# Refining a minibinder against L-threonylcarbamoyladenylate synthase

The target was L-threonylcarbamoyladenylate synthase from a Dehalococcoidia bacterium, represented by this sequence: MPATSSSVPVQETLGSQADEAVRILRNGGVAAIPTDTVYGLAAAYDDEKALDRVFHIKSRPSGLAVPLLLDDARSIERYVPDVPESFWALAKTFWPGPLTIVLRKSSLVSDKLTAGRDTVGLRVPDHWLPRYISKSLDKAITGTSANLSGSPSLTTAVAVKEQLGGAVDLVIDGGDTNGTTASTVVDLSGDTLTILREGSITLDDIEKAIRQDSS

The starting design was a 72-residue minibinder: MSDDSDISSETARAVEEIFREMAERNGADIDDESQKRIARFFADLMGPGASLKRLRRDLRQFEKFLKIAQAQ

Folding the sequences together gives this model.
């Protein structure tokens, strides 16, 4: 028995942690949070200092692009000036969910975040917490996986705390994530639809969704 | 008088009650303001195009977080 778990009455409720994450990110901090796929490393999309920390934590060259998480598909129009019709078909079918869609970005999205590309990957995760944080900030948040570069994506808070706990301002324990792999990445920025990363949503699934909506 | 007396306000209040019951069921201590903000987020998901299945999934995930937080 923890004879002195005279545990300071810590306000460890999830609601309190969710709002703490919002405060941390609003002040340029970085948090590790659960998503519908894997644990993600979250910062406000437009905070240059926070982005530098994300790149440092990942132990990667600064040229690595970072995807954004949105609260809702309708938020896309802030970040993407020319939304193709096919986007709405995919969002209707797969969002919230494990599909990252790459589109041409607006000037609001820093070239640093996109590794100098004129495109950005976006996703509405099928998990309330990242959506809540993004909505509360009124800003997209980063959605790169919460792990060191070259290491497997992590699905438990224990593993995230062990690997990154000293490097982030907060790790939110939401239990094990339901997914085991990162999202599928599809590129819609050009004339040809291209799968950039395989995931649970297949090219067939994507093509079917576009055909059904166009009819 | 709140401009939130429309249907959206009634939905938010109903969701707040669900969250309060959930917190009581789990012995969790959620401050009122956090609960209201989270409940309003969930209520906003009940708008056009809402999915009851997704809402139920989100509510179960929120309850799981409450249980984990309480266990710590």
């Amino acid at each position: 028995m923890p004879a002195t778990s005279s545990s300071v009455p810590v306000q460890e409720t999830l609601g309190s942690q969710a709002d703490e994450a919002v405060r941390i990110l609003r002040n340029g901090g970085v948090a590790a949070i659960p998503t519908d796929t894997v644990y993600g490393l979250a910062a406000a999309y437009d905070d240059e200092k926070a982005l530098d920390r994300v790149f440092h934590i990942k132990s990667r060259p600064s040229g690595l692009a970072v995807p954004l998480l949105l609260d809702d598909a309708r938020s896309i129009e802030r970040y993407v000036p020319d939304v193709p019709e096919s986007f709405w078909a995919l969002a209707k079918t797969f969002w919230p969910g494990p599909l990252t869609i790459v589109l041409r970005k607006s000037s609001l999205v820093s070239d640093k975040l996109t590794a100098g590309r004129d495109t950005v990957g976006l996703r509405v995760p099928d998990h309330w917490l990242p959506r809540y944080i993004s909505k509360s900030l009124d800003k997209a948040i980063t959605g790169t996986s919460a792990n060191l570069s070259g290491s497997p994506s992590l699905t438990t808070a224990v593993a995230v705390k062990e690997q990154l706990g000293g490097a982030v301002d907060l790790v939110i324990d939401g239990g094990d994530t339901n997914g085991t792999t990162a999202s599928t990445v599809v590129d819609l920025s050009g004339d040809t639809l291209t799968i950039l990363r395989e995931g649970s949503i297949t090219l067939d699934d994507i093509e079917k969704a576009i055909r059904q909506d166009s009819s | 008088m709140s401009d939130d007396s429309d249907i959206s306000s009634e939905t938010a209040r109903a969701v707040e009650e669900i969250f309060r019951e959930m917190a009581e069921r789990n012995g969790a201590d959620i401050d009122d303001e956090s609960q209201k903000r989270i409940a309003r987020f969930f209520a906003d998901l009940m708008g056009p195009g809402a999915s009851l299945k997704r809402l139920r999934r989100d509510l179960r995930q929120f309850e799981k977080f409450l249980k984990i937080a309480q266990a710590q």

The site combined helical target residues, including L14, G15, D19, W128, R131, Y132 and K135, with loop residues P96, D126, H127 and D173 to D176. Binder helices 2 and 3 met around target W128, with helix 2 extending toward Y132 and helix 3 running along the loops.

All structures and binding effects described here were predicted, not measured. Each variant was made from, and compared with, the best design so far, called the incumbent.

## 1. R54A/Q72I

Binder R54, in helix 3, rested on target P96, while the terminal Q72 grazed target K161 and D173. The binder bearing R54A/Q72I was predicted to stick to the target worse than the incumbent. It could not be placed reliably on the target, so no contacts explained the loss, and neither mutation could be singled out.

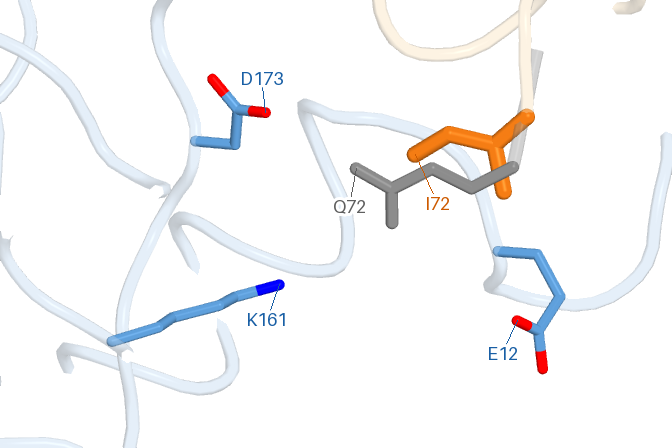
Q72I, with the old side chain in gray, the new one in orange, and target E12, K161 and D173 in blue. Dashes in these pictures mark polar contacts in a single prediction; only those that persist from model to model count as bonds in the text.

## 2. F62M/I68E

In binder helix 3, F62 packed against target W128, and I68 against target D173 and G174. With F62M/I68E in place, the binder was expected to underperform the incumbent. Its position was uncertain, but removing an aromatic ring and putting a carboxylate near target D173 were both plausible costs.

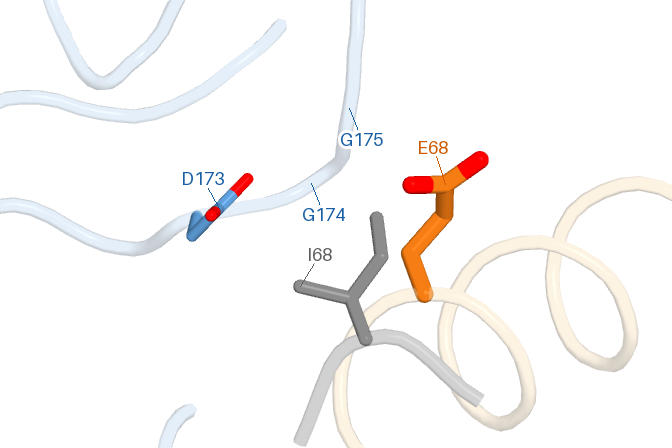
I68E beside target D173, G174 and G175.

## 3. R57I/F62R

Binder R57, also in helix 3, formed a salt bridge with target D126, while F62 lay against target W128. With R57I/F62R, binding was expected to fall sharply relative to the incumbent. No dependable pose emerged. Isoleucine cannot form a salt bridge, and arginine may have brought charge into a nonpolar patch, but these effects were not separated.

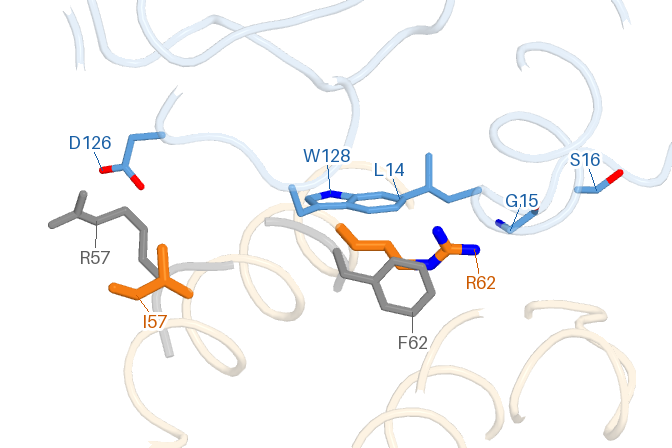
R57I/F62R laid onto the earlier design's pose, with target L14, G15, S16, D126 and W128.

## 4. R54Q

Binder R54, which leaned on target P96, was now changed alone. R54Q made for a better predicted binder and became the incumbent.

Glutamine kept that contact and hydrogen-bonded to target D126. The binder shifted, bringing its F41 onto target L14 and its L45 onto target W128 and Y132, while its S34 and R37 lost their bonds to target D19. The gain may have come from the new hydrogen bond, the repacking or both.

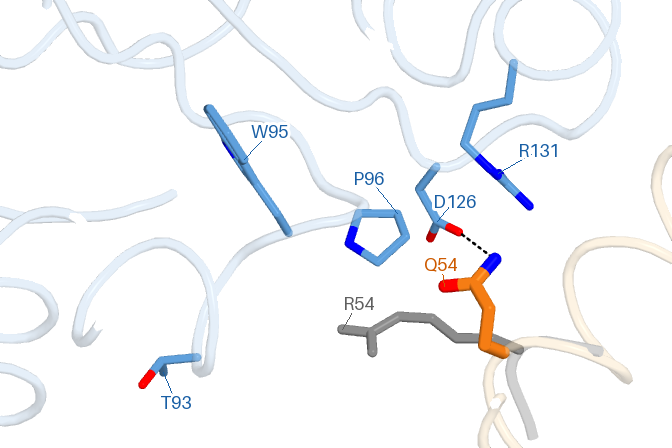
R54Q among target T93, W95, P96, D126 and R131.

## 5. D58M

Binder D58, in helix 3, touched target W128 and formed a salt bridge with R131, but lay near the like charge of target D126. The binder bearing D58M was predicted to stick about as well as the incumbent, which stayed.

Methionine spread across target P96, D126, H127, W128 and R131, while binder Q54 lost its hydrogen bond to D126. Broader packing and relief from repulsion apparently offset the lost polar interactions.

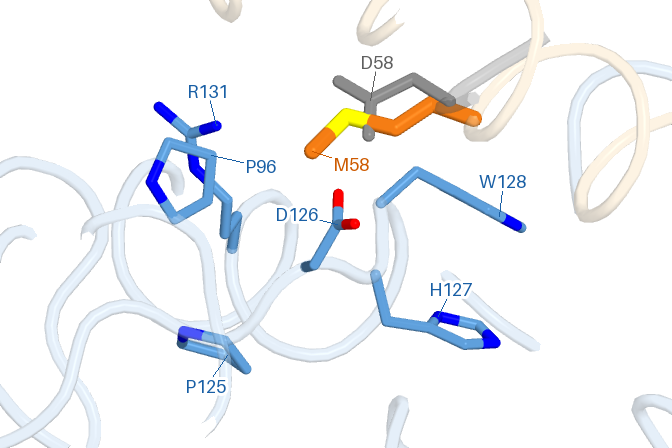
D58M with target P96, D126, H127, W128 and R131.

## 6. F62M

In the incumbent, F62 contacted both L14 and W128 of the target. With F62M alone in place, the binder underperformed the incumbent in the prediction.

Methionine retained only W128, the pose moved, and binder L45 left target W128 and Y132. Although binder F41 and F65 found new contacts, a flexible chain seemed a poor substitute for the broad, rigid ring.

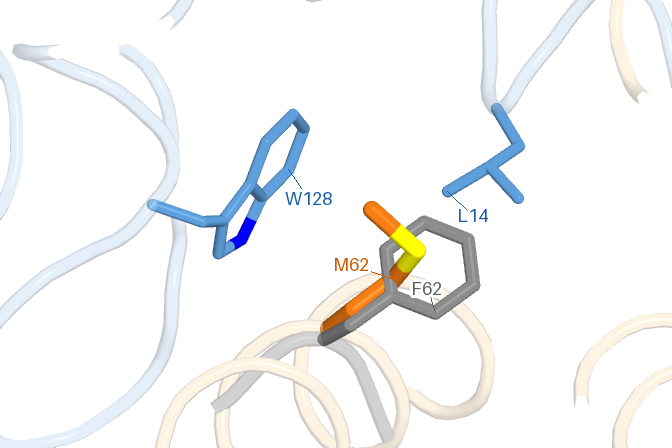
F62M beside target L14 and W128.

## 7. S34L/D44E

In binder helix 2, S34 now only brushed target V10, and D44 only brushed target K135. With S34L/D44E, binding was expected to decrease relative to the incumbent.

The new side chains scarcely reached target L14 and K135, respectively, and the packing that binder F41 and L45 had gained with R54Q disappeared. The cost was probably indirect and could not be assigned to either mutation.

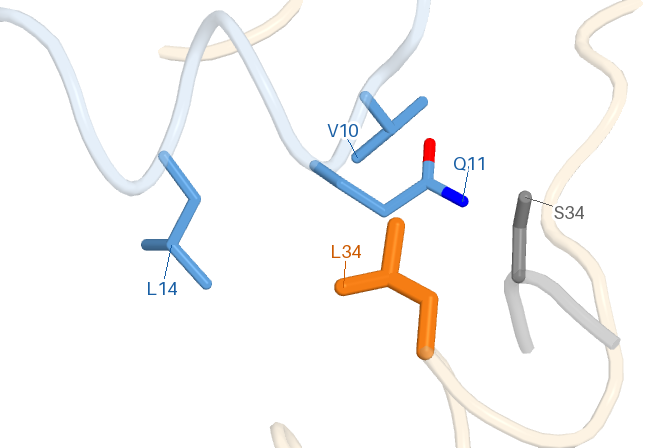
S34L near target V10, Q11 and L14.

## 8. L66Y

Binder L66, in helix 3, sat against target V10 and T13. L66Y made for a worse predicted binder than the incumbent.

Tyrosine kept V10 but lost T13, while binder I38 and F62 picked up target Q11 and V10, respectively. The larger, more polar ring may have fitted less well, although the contacts gave no clear cause.

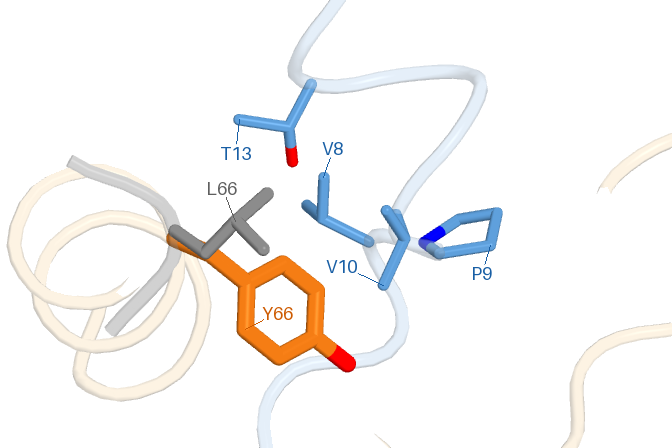
L66Y alongside target V8, P9, V10 and T13.

## 9. F62I/I68F

Binder F62 spanned target L14 and W128, and binder I68 covered target D173 and G174. The binder bearing F62I/I68F was predicted to stick far worse than the incumbent. No trustworthy pose was available to explain why. Both replacements were hydrophobic, which suggested that shape mattered at one or both positions.

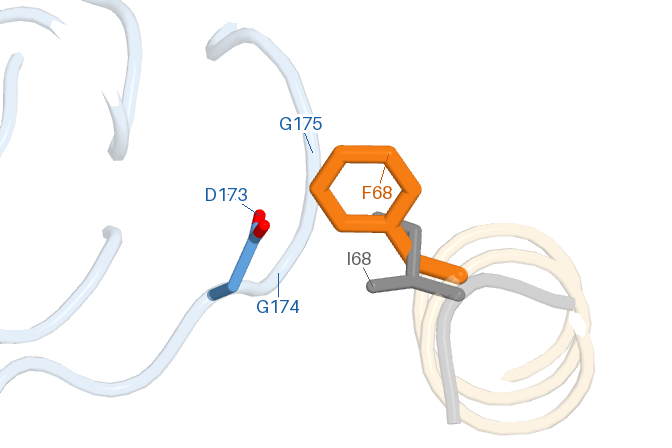
I68F beside target D173, G174 and G175.

## 10. F65M

Binder F65, in helix 3, touched target Q17, W128 and I172. With F65M in place, the binder was predicted to outperform the incumbent, and R54Q/F65M was carried forward.

Methionine settled against target L14, W128 and G174. Binder L66 moved from target T13 to L14, which binder F41 released. A flexible, unbranched chain probably suited this space between helix and loop better than a rigid ring.

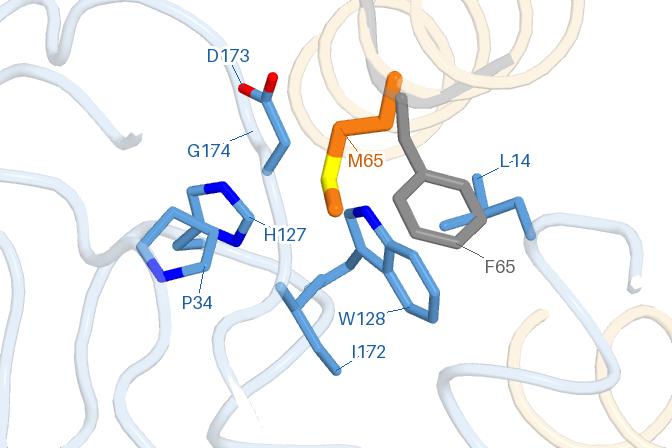
F65M among target L14, P34, W128, I172 and G174.

## 11. R37E

In the new incumbent, R37 of helix 2 again formed a salt bridge with target D19. With R37E, binding was expected to stay about level, and the mutation was not kept.

Glutamate merely skimmed target Q11, while binder I38 and F62 gained contact with target V10. Either the salt bridge contributed little, as is common for exposed ion pairs, or the new packing compensated.

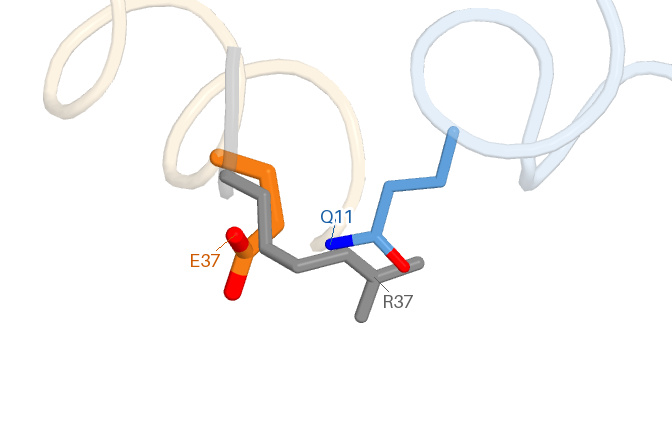
R37E near target Q11, with the old binder laid onto the new pose.

## 12. F41R

Binder F41, in helix 2, lay across target W128, R131, Y132 and K135. F41R made for a worse modelled binder than the incumbent.

In a shifted pose, arginine formed a salt bridge with target D19 and both packed against and hydrogen-bonded to Y132. These bonds apparently could not replace the ring's wider coverage of aromatic and long basic side chains.

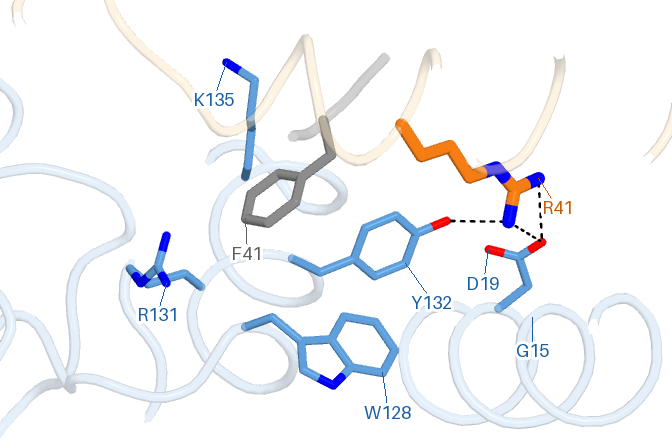
F41R with target D19, W128, R131, Y132 and K135.

## 13. F42D

The neighboring binder residue, F42, rested against target W128. The binder bearing F42D was predicted to stick far worse than the incumbent.

Aspartate made no lasting target contact, although binder Q70 now reached target V10. The loss of aromatic packing, together with the cost of placing a charge in nonpolar surroundings, was the likely cause.

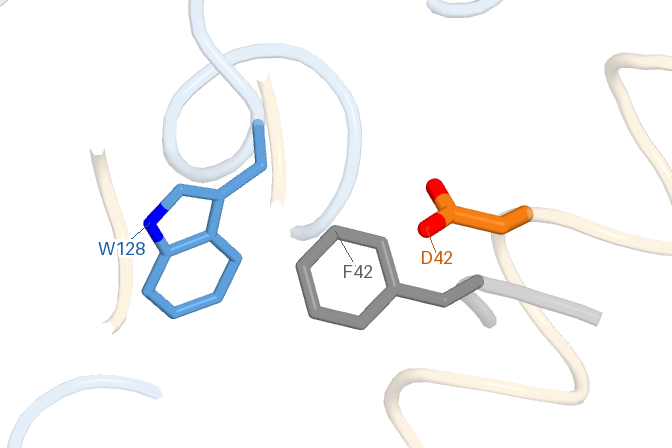
F42D beside target W128.

## 14. R37Y/Q70A

Binder R37 paired with target D19, while Q70, in helix 3, had no consistent target partner. With R37Y/Q70A in place, the binder was expected to outperform the incumbent, and both mutations joined R54Q/F65M.

Tyrosine packed against target Y132, whereas alanine still lacked a partner. The aromatic contact offered one explanation, but alanine also favors helices, and neither mutation was tested alone.

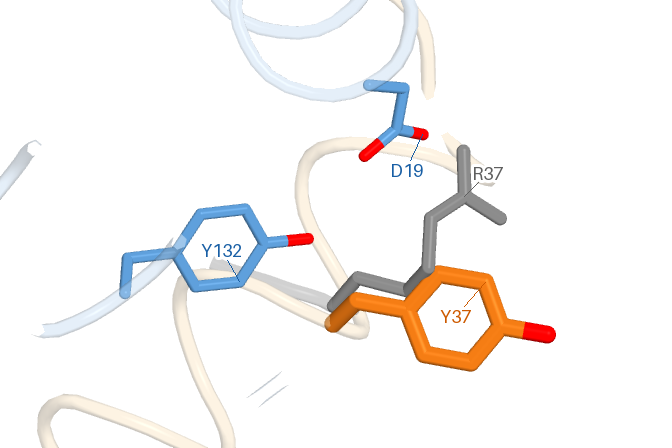
R37Y with target D19 and Y132.

## 15. D58M

Binder D58 still touched target W128, paired with R131 and lay near D126. With D58M in this background, binding was expected to decrease relative to the incumbent.

Methionine reached the same target residues as in variant 5, but this time the binder moved. Its Y37 and I38 gained target V10, while its S34 lost target G15 and D19 and its I38 lost target W128. The effect of the mutation thus seemed to depend on the surrounding sequence.

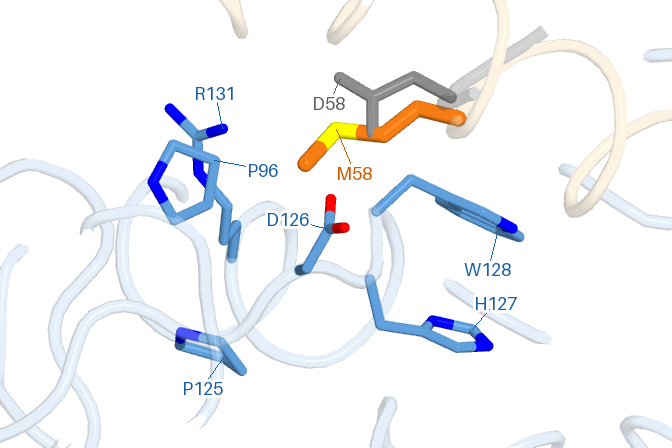
D58M among target P96, D126, H127, W128 and R131.

## 16. Q61L

Binder Q61, in helix 3, hydrogen-bonded to the target backbone at D126 and W128 and leaned on H127. Q61L made for an essentially unchanged predicted binder, so the incumbent stayed.

Leucine kept only the H127 contact, and the bonds from binder Q54 and D58 to target D126 and R131 also disappeared. The contacts did not explain this tolerance, though leucine costs less to remove from water than glutamine.

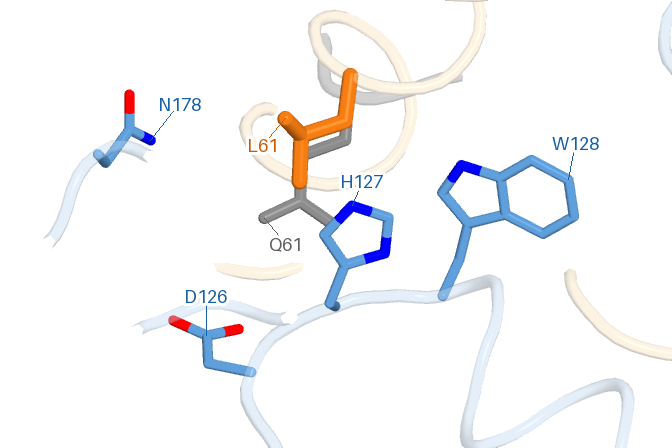
Q61L near target D126, H127, W128 and N178.

## 17. L66V

Binder L66 now rested on target L14. With L66V, binding was expected to drop far below that of the incumbent.

Valine touched target V10 and L14, but the pose changed, separating binder S34 from target G15 and D19 and binder I38 from target W128. Shorter than leucine and less favorable in helices, valine may have disturbed how the binder's helices sat together.

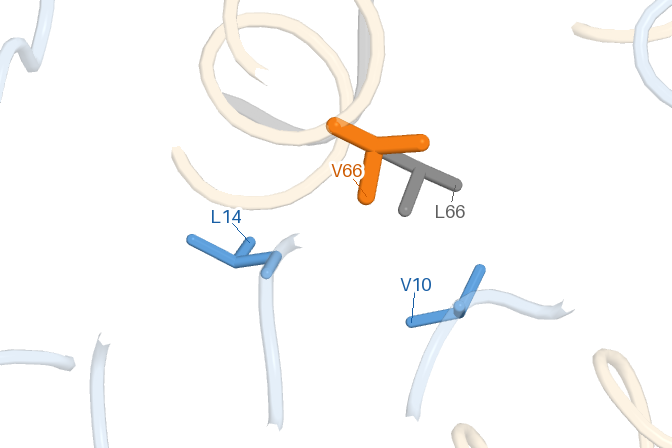
L66V beside target V10 and L14.

## 18. D58M/K67R

Binder D58 engaged target W128 and R131 close to D126, while K67, further along helix 3, had no stable target contact. D58M/K67R made for a worse predicted binder than the incumbent.

Methionine covered target P96, D126, H127 and W128, and arginine found no steady partner. The binder again shifted, with the same losses at S34 and I38 as in variant 15, suggesting that D58M was enough to account for the decline.

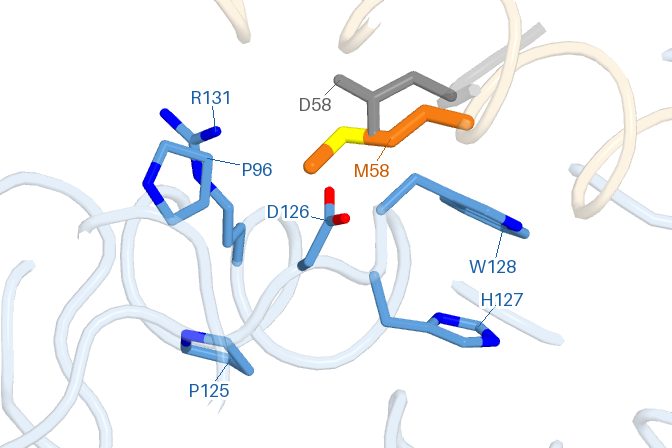
D58M with target P96, P125, D126, H127, W128 and R131.

## The resulting design

The best design was R37Y/R54Q/F65M/Q70A, from variant 14. It was predicted to bind far better than the starting design, and its interface was modelled with confidence.

Its sequence was: MSDDSDISSETARAVEEIFREMAERNGADIDDESQKYIARFFADLMGPGASLKQLRRDLRQFEKMLKIAAAQ

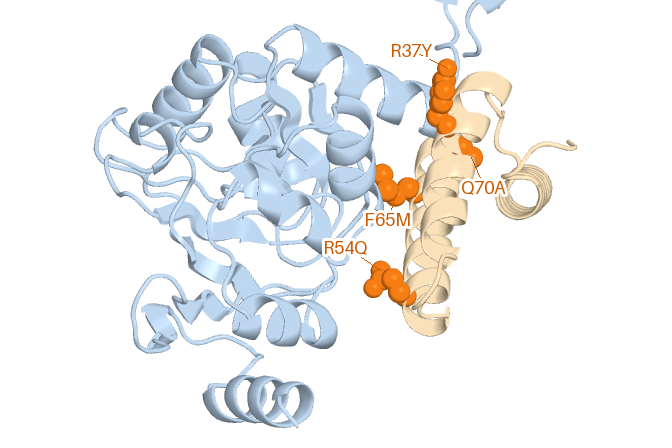
The whole complex, with the target in pale blue, the binder in pale orange and the R37Y/R54Q/F65M/Q70A side chains as orange spheres.

## What the target wanted from a binder

The predictions favored a hydrophobic center around target W128 and L14, supplied by binder I38, F42, F62, M65 and L66. Shape appeared to matter: phenylalanine surpassed methionine at 62, the reverse held at 65, and leucine surpassed both tyrosine and valine at 66. Beside target Y132, they favored aromatic residues at binder positions 41 and 37, although the benefit of Y37 was seen only together with A70.

Around target D126 and R131, the favored binder was polar, with glutamine at 54, arginine at 57 and aspartate at 58, while position 61 accepted glutamine or leucine. Binder K64 and I68 covered the target loop from D173 to D176. Support for binder R57, K64 and I68 was weaker, since none was mutated alone.

The predictions argued against aspartate at 42, arginine at 41, losing the ring at 62 and, in the later background, methionine at 58. They tended to favor well-fitted nonpolar packing over an added salt bridge or extra local contacts that displaced the rest of the interface.